Nanobody variants against a bacterial DUF159 protein

The target is a bacterial protein of the DUF159 family, or possibly one domain of it. Its site combines a helical stretch with neighbouring strands and loops.

Target sequence: MCGGVFYRANGKDARVYFPNPKATLPVSRKDGSVILLPWGRRKVQAGALPLGGWARLDSIYAGRWDRWFPVPVKLPVLQFMEKDVEGGTHWFDLTTGKWIQGLVARDQHEQRVYVVTVEPEREDAVHDRWPRILS

Starting nanobody: EVQLVESGGGLVQPGRSLTLSCAASGFTFSSYGPGWYRQAPGKQRELVAAIVGSTTEYADSVKGRFTISRDNAKNSIYLQMNSLRPEDTALYYCAARIFGGSLYTYWGQGTQVTVSS

Predicted complex (target, then binder):
């Protein structure tokens, strides 16, 4: 599962991890600007949006996110992190022209961004879920 | 032009089986999230089964009775429906969803399945 990212946005470098309740993800807007949105929701955080930091593509296609008005977005991160089954940390680079797909969910009170996940296609995948990477 | 054409619906007795088919033209199922949805009178359209990559998803009410499959050579998907119940009566739609630049769904016209004594 993608548990961390590294990005450069708004003149700052940031290395963020999902367990941090202040964690944000960069979201590209249509005008080319980048905004920061809260990365998911943790149990200590109030609200009705889904717990966790991830949205499975199969759940999205099944309509399980539809009530939160999902919007697909680009997450312009430079690296993402996965942990292997023994807890070892692995950082992966995104090459130029690629981005992680996000989902912005909202209700009447707030919006949060989630990393869209799929099954890994790589033989060297260290986890059974992988961020959806687009060109 | 994108088209999805369902077939195989009909009137069947409870406990019997049906196979629904959906052929796509104008796009390739392997590039989309294909699925079967249904809508009973007075209810919202709901997922029945979907394929995303190597993963399949089923509604809890059909798990173990229905099987979705795909034949990429024929650009088609199928729904094998076994042990049919009156509650399965609905208009069944073939659909292809894409979550990329926007969330979009292509819909077929639907094929009626009626399960009655």
């Amino acid at each position: 599962m993608c548990g961390g990212v590294f990005y450069r946005a708004n003149g700052k470098d940031a290395r963020v991890y999902f367990p941090n309740p202040k964690a944000t993800l960069p979201v590209s807007r249509k005008d080319g600007s980048v905004i920061l949105l809260p990365w998911g929701r943790r149990k200590v955080q109030a609200g009705a949006l889904p717990l966790g930091g991830w949205a499975r593509l199969d759940s999205i296609y099944a309509g399980r996110w539809d009530r939160w008005f999902p919007v697909p977005v680009k997450l312009p991160v430079l690296q993402f992190m996965e942990k292997d089954v023994e807890g070892g940390t692995h950082w992966f680079d995104l090459t130029t022209g690629k981005w992680i797909q996000g989902l912005v969910a909202r209700d009447q009170h707030e919006q949060r961004v989630y990393v869209v996940t799929v099954e890994p296609e790589r033989e060297d995948a260290v986890h059974d879920r992988w961020p959806r990477i687009l060109s | 032009e994108v088209q999805l054409v369902e077939s195989g619906g009909g009137l069947v007795q409870p406990g019997r089986s049906l196979t629904l088919s959906c052929a796509a033209s104008g796009f390739t199922f392997s590039s989309y999230g294909p699925g079967w949805y249904r809508q009973a009178p007075g209810k919202q359209r709901e997922l029945v089964a979907a394929i995303v990559g190597s993963t399949t998803e089923y509604a809890d009410s059909v798990k173990g009775r229905f099987t979705i499959s795909r034949d990429n050579a024929k650009n088609s998907i199928y729904l094998q429906m076994n042990s049919l119940r009156p509650e399965d009566t609905a208009l069944y739609y073939c659909a292809a969803r894409i979550f990329g630049g926007s969330l979009y769904t292509y819909w077929g016209q639907g094929t009626q399945v009626t399960v009655s004594s």

Every structure and binding outcome here is computed rather than measured. Residues are numbered sequentially along each chain, without an antibody numbering scheme. Each step is compared with the parent sequence, the best design up to that point.

Step 1. E57D shortens an acidic side chain in CDR2 of the starting binder, which has no reliable modelled pose. Does it loosen the hold on the target?

Prediction: No, the modelled hold becomes firmer, and E57D is kept. Asp57 rests against target Ala62 and forms a salt bridge with target Arg64. The shorter side chain may fit better beside this helical stretch.

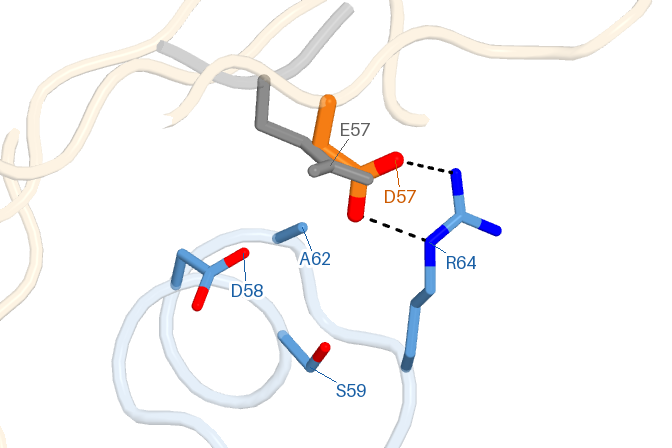
E57D near target Ala62 and Arg64, with the old side chain gray, the new one orange and target residues blue. Throughout, dashed lines are the polar contacts of just the one model drawn; the text follows the consensus of the predictions, so the two can differ.

Step 2. F99R replaces a CDR3 ring that sits among target Ile60, Tyr61, Pro70, Val71, Pro72, Gln101, Leu103 and Val116. Does this variant bind better or worse than the parent sequence?

Prediction: Far worse; expected binding drops sharply, so Phe99 stays. The variant cannot be placed reliably, probably because this largely nonpolar pocket is a poor home for a charge.

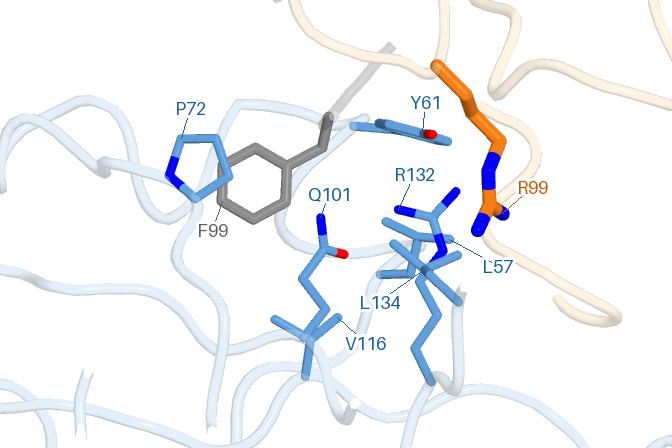
F99R overlaid on the parent pose, near target Leu57, Tyr61, Pro72 and Gln101.

Step 3. V52Y enlarges a CDR2 residue lying against target Leu57, Asp58 and Tyr61. Does the variant retain less affinity?

Prediction: No, it is predicted to hold more, and V52Y is kept. Tyr52 meets the same residues, perhaps covering them more fully. Binder Thr55 switches its hydrogen bond from target Glu119 to Asp58, while binder Tyr37 and Ser54 lose hydrogen bonds to the target.

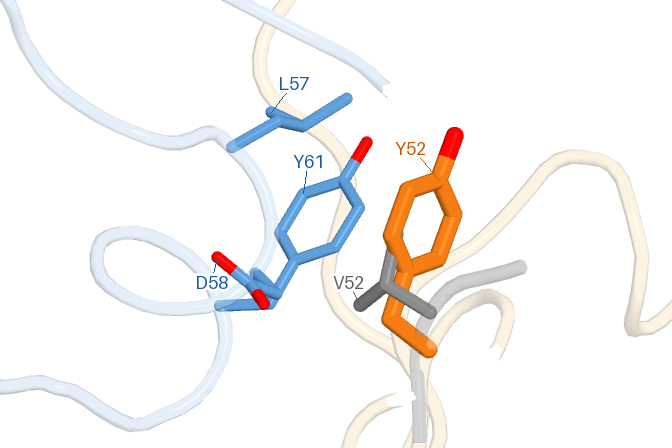
V52Y beside target Leu57, Asp58 and Tyr61.

Step 4. In CDR3, Ile98 grazes target Tyr61, and binder Leu103 grazes target Ile60, Asp66, Pro70 and Pro72. Is binding lost with I98Y and L103F together?

Prediction: No, computed binding improves, and both carry forward. Tyr98 remains peripheral, but Phe103 settles against target Pro70 and Pro72. Binder Phe99 gains packing with target Tyr61 and loses it with Pro70. Aromatic rings often pair well with prolines, though neither mutation can be credited alone.

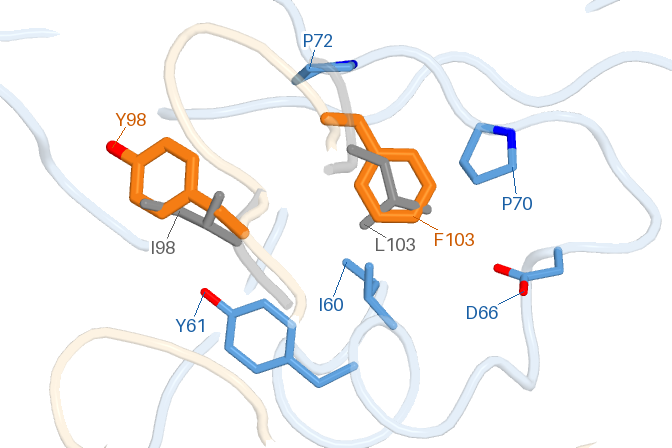
I98Y and L103F with target Tyr61, Pro70 and Pro72.

Step 5. Gly101 in CDR3 makes only faint contact with target Pro72. Does G101L raise binding?

Prediction: It doesn't; modelled binding is about flat, and Gly101 stays. The leucine reaches target Trp99, a contact that appears to bring little net benefit.

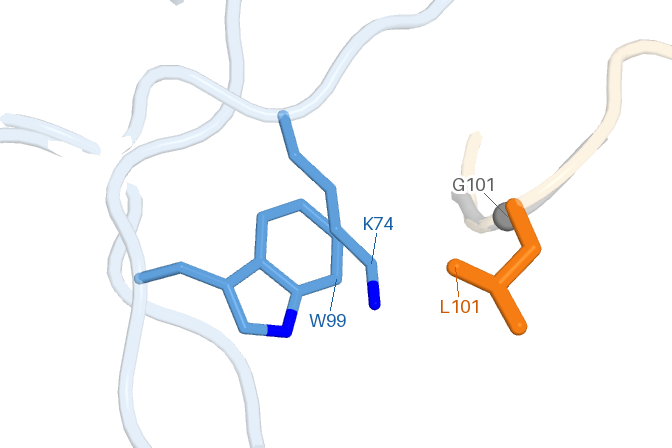
G101L near target Lys74 and Trp99.

Step 6. Binder Phe99 now nestles among target Leu57, Ile60, Tyr61, Val71, Pro72, Gln101 and Leu103. Imagine a version differing only by F99W. How would its affinity compare?

Prediction: Much lower computed affinity, so Phe99 stays. Tryptophan keeps these neighbours, adds target Pro70 and hydrogen-bonds to target Gln101. Binder Tyr37 gains a hydrogen bond to the backbone of target Ala62, while binder Thr55 loses its bond to target Asp58. The contacts alone don't explain so large a drop; the bigger ring may strain the fit.

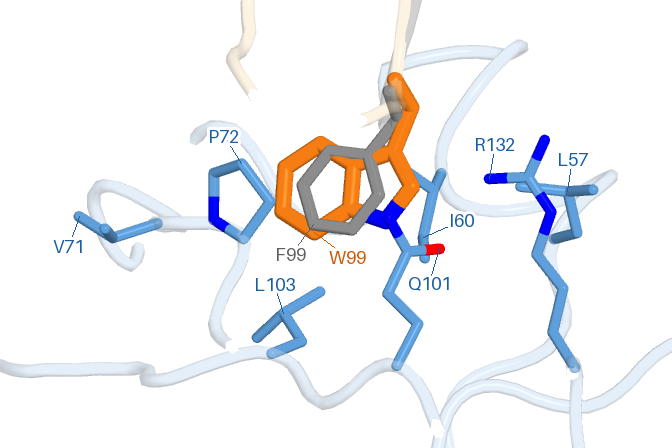
F99W among target Leu57, Ile60, Val71 and Gln101.

Step 7. Ala50 in CDR2 touches target Ala62, and binder Phe99 fills its pocket. Do A50W and F99W together reduce the binder's hold?

Prediction: Yes, the predicted hold is greatly reduced, and neither is kept. Trp50 lies against target Asp58 and Tyr61, while binder Trp99 sits much as in step 6. Binder Thr55 and Asp57 lose contact with target Asp58 and Ala62, respectively. F99W is costly alone, so the effect of A50W is unclear.

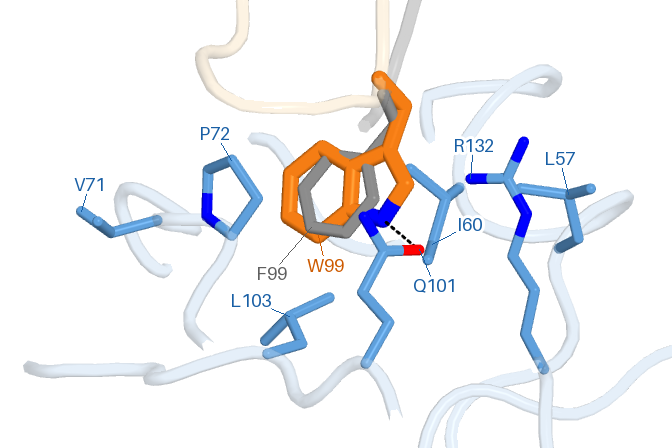
F99W in the paired variant, with target Ile60, Pro72 and Gln101.

Step 8. R97M changes a CDR3 arginine that leans on target Tyr61 and forms a salt bridge with target Asp66. Is binding better or worse?

Prediction: Much worse; expected binding falls steeply, and Arg97 stays. Methionine still touches target Tyr61 but cannot form the salt bridge, which suggests that the charge pair matters.

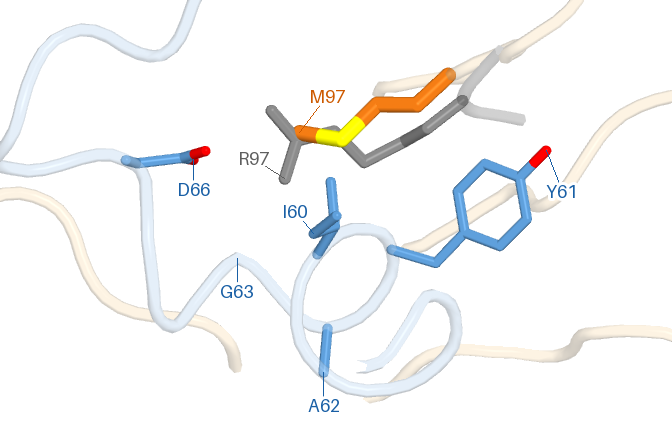
R97M near target Tyr61 and Asp66.

Step 9. Ser54 in CDR2 brushes target Glu119, and the backbone of Gly100 in CDR3 hydrogen-bonds to target Gln101. Does a variant with S54G and G100P retain less affinity?

Prediction: Yes, it is computed to retain far less, and both are dropped. No dependable pose emerges. Proline lacks a backbone NH and restricts loop shape, so it may disrupt CDR3, but S54G could also contribute.

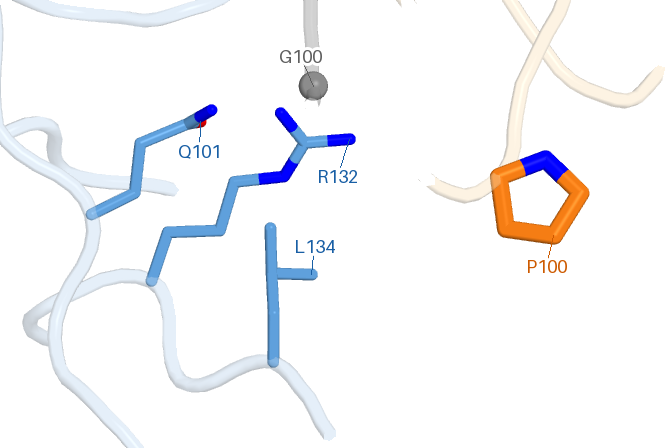
G100P overlaid on the parent pose, near target Gln101, Arg132 and Leu134.

Step 10. Gly33 in CDR1 lies just within reach of target Tyr61. Is binding lost with G33A?

Prediction: Yes, modelled binding declines, and Gly33 stays. Ala33 presses against target Tyr61, to which binder Phe99 gains a backbone hydrogen bond. However, binder Ala50 loses its packing with target Ala62, and binder Thr55 its hydrogen bond to target Asp58. The added methyl may nudge CDR2 out of position.

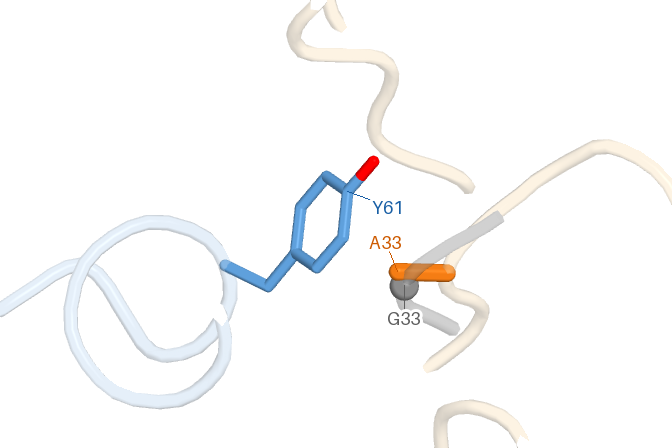
G33A beside target Tyr61.

Step 11. Binder Tyr52 covers target Leu57, Asp58 and Tyr61, while binder Arg97 engages target Tyr61 and Asp66. Do Y52K and R97M together raise binding?

Prediction: They don't; they greatly lower predicted binding, and neither is kept. The variant has no trustworthy pose. Losing the salt bridge could account for the drop, as in step 8, so the lysine cannot be judged separately.

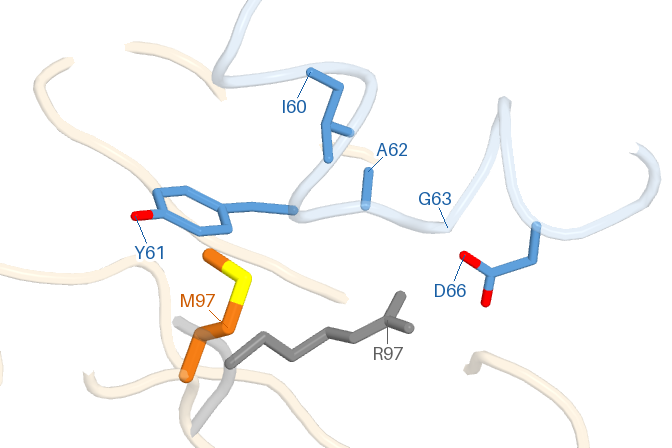
R97M overlaid on the parent pose, near target Tyr61 and Asp66.

Step 12. Ser31 in CDR1 skims target Tyr61, and binder Phe99 occupies the nonpolar pocket. With S31Y and F99W, how would affinity compare?

Prediction: Far lower expected affinity than the parent sequence, which stands. Tyr31 finds no lasting contact. Binder Trp99 again hydrogen-bonds to target Gln101, and binder Thr55 again loses its bond to target Asp58. F99W is probably enough to explain the loss.

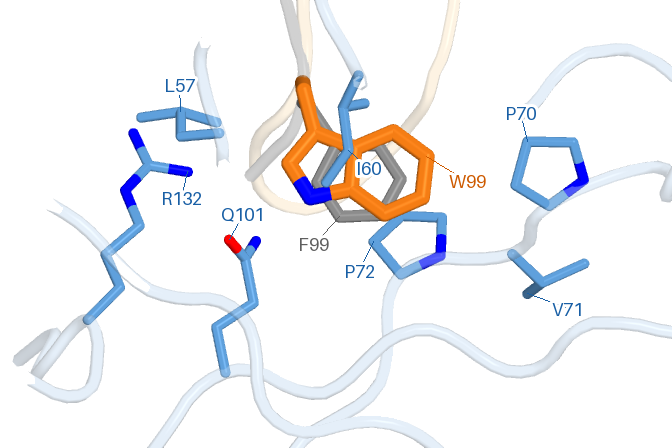
F99W among target Ile60, Pro70, Pro72 and Gln101.

Step 13. D57N removes the charge from the CDR2 residue that touches target Ala62 and forms a salt bridge with target Arg64. Does it weaken the hold?

Prediction: No, the computed hold becomes firmer, and D57N is kept. Asn57 still touches target Ala62 and now hydrogen-bonds to Arg64, while binder Phe99 gains a backbone hydrogen bond to target Tyr61. Across glutamate, aspartate and asparagine, a short polar side chain seems to matter more than negative charge, perhaps because target Asp58 is nearby.

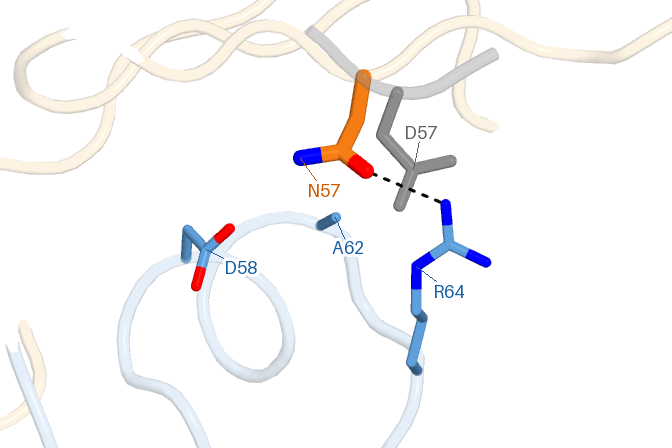
D57N with target Asp58, Ala62 and Arg64.

Step 14. G101L is now applied to the parent sequence carrying Asn57, where binder Gly101 still just brushes target Pro72. Does it bind better or worse?

Prediction: Neither, predicted binding is about the same, and Gly101 stays. Leucine again meets target Trp99; the extra packing may be offset by a cost in loop shape.

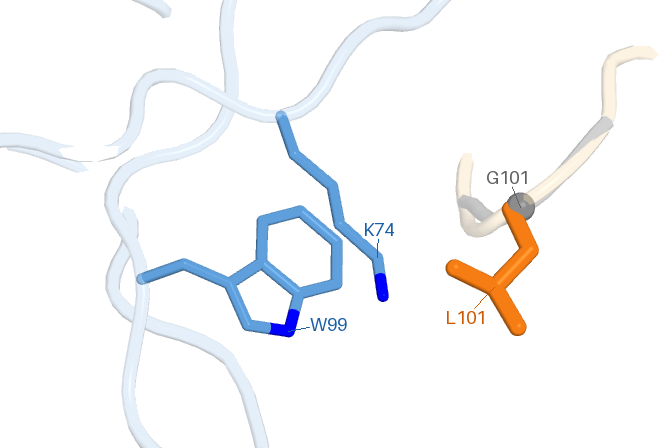
G101L beside target Lys74 and Trp99.

Step 15. P34M alters a CDR1 residue with no persistent target contact. Does the variant retain less affinity?

Prediction: No, modelled affinity is roughly unchanged, and Pro34 stays. Met34 makes no persistent contact either. Binder Ser31, Thr56 and Asn57 gain hydrogen bonds involving backbone atoms, while Leu47, Ser54 and Asn57 lose their links to target Ala62, Glu119 and Arg64, respectively. These shifts may cancel.

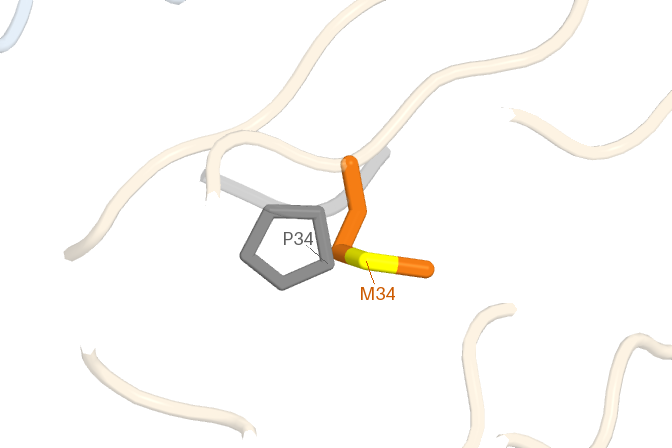
P34M, with no target residue close enough to draw.

The best design overall comes from step 13. It carries V52Y, E57N, I98Y and L103F relative to the start, is predicted to bind far better, and has a confidently modelled interface.

Final sequence: EVQLVESGGGLVQPGRSLTLSCAASGFTFSSYGPGWYRQAPGKQRELVAAIYGSTTNYADSVKGRFTISRDNAKNSIYLQMNSLRPEDTALYYCAARYFGGSFYTYWGQGTQVTVSS

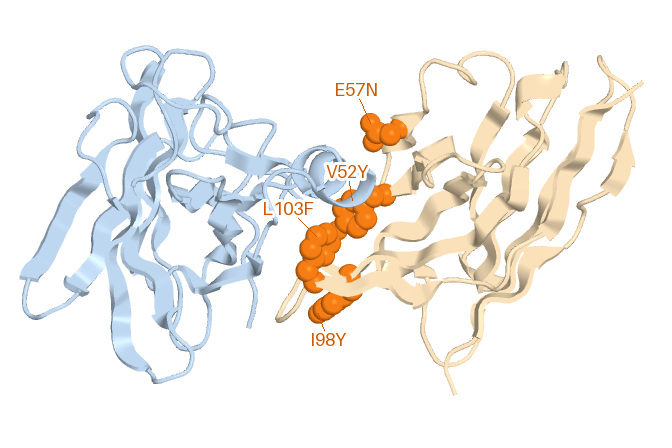
The final complex, with the target pale blue, the binder pale orange and side chains that differ from the start as orange spheres.

The predictions favor a CDR3 that places Phe99 in the pocket around target Leu57, Ile60, Tyr61 and Val71, and pairs a positive Arg97 with target Asp66. Binder Gly100 supplies a backbone hydrogen bond to target Gln101. Binder Phe103 covers target Ile60, Pro70 and Pro72, although its benefit is seen only together with Tyr98.

In CDR2, they favor an aromatic Tyr52 over target Leu57, Asp58 and Tyr61, and a short, neutral, polar Asn57 beside target Arg64. They disfavor arginine or tryptophan at binder position 99, loss of the charge at 97, alanine in place of Gly33, and S54G combined with G100P. Extra contacts alone, as with leucine at binder position 101, do not ensure better predicted binding.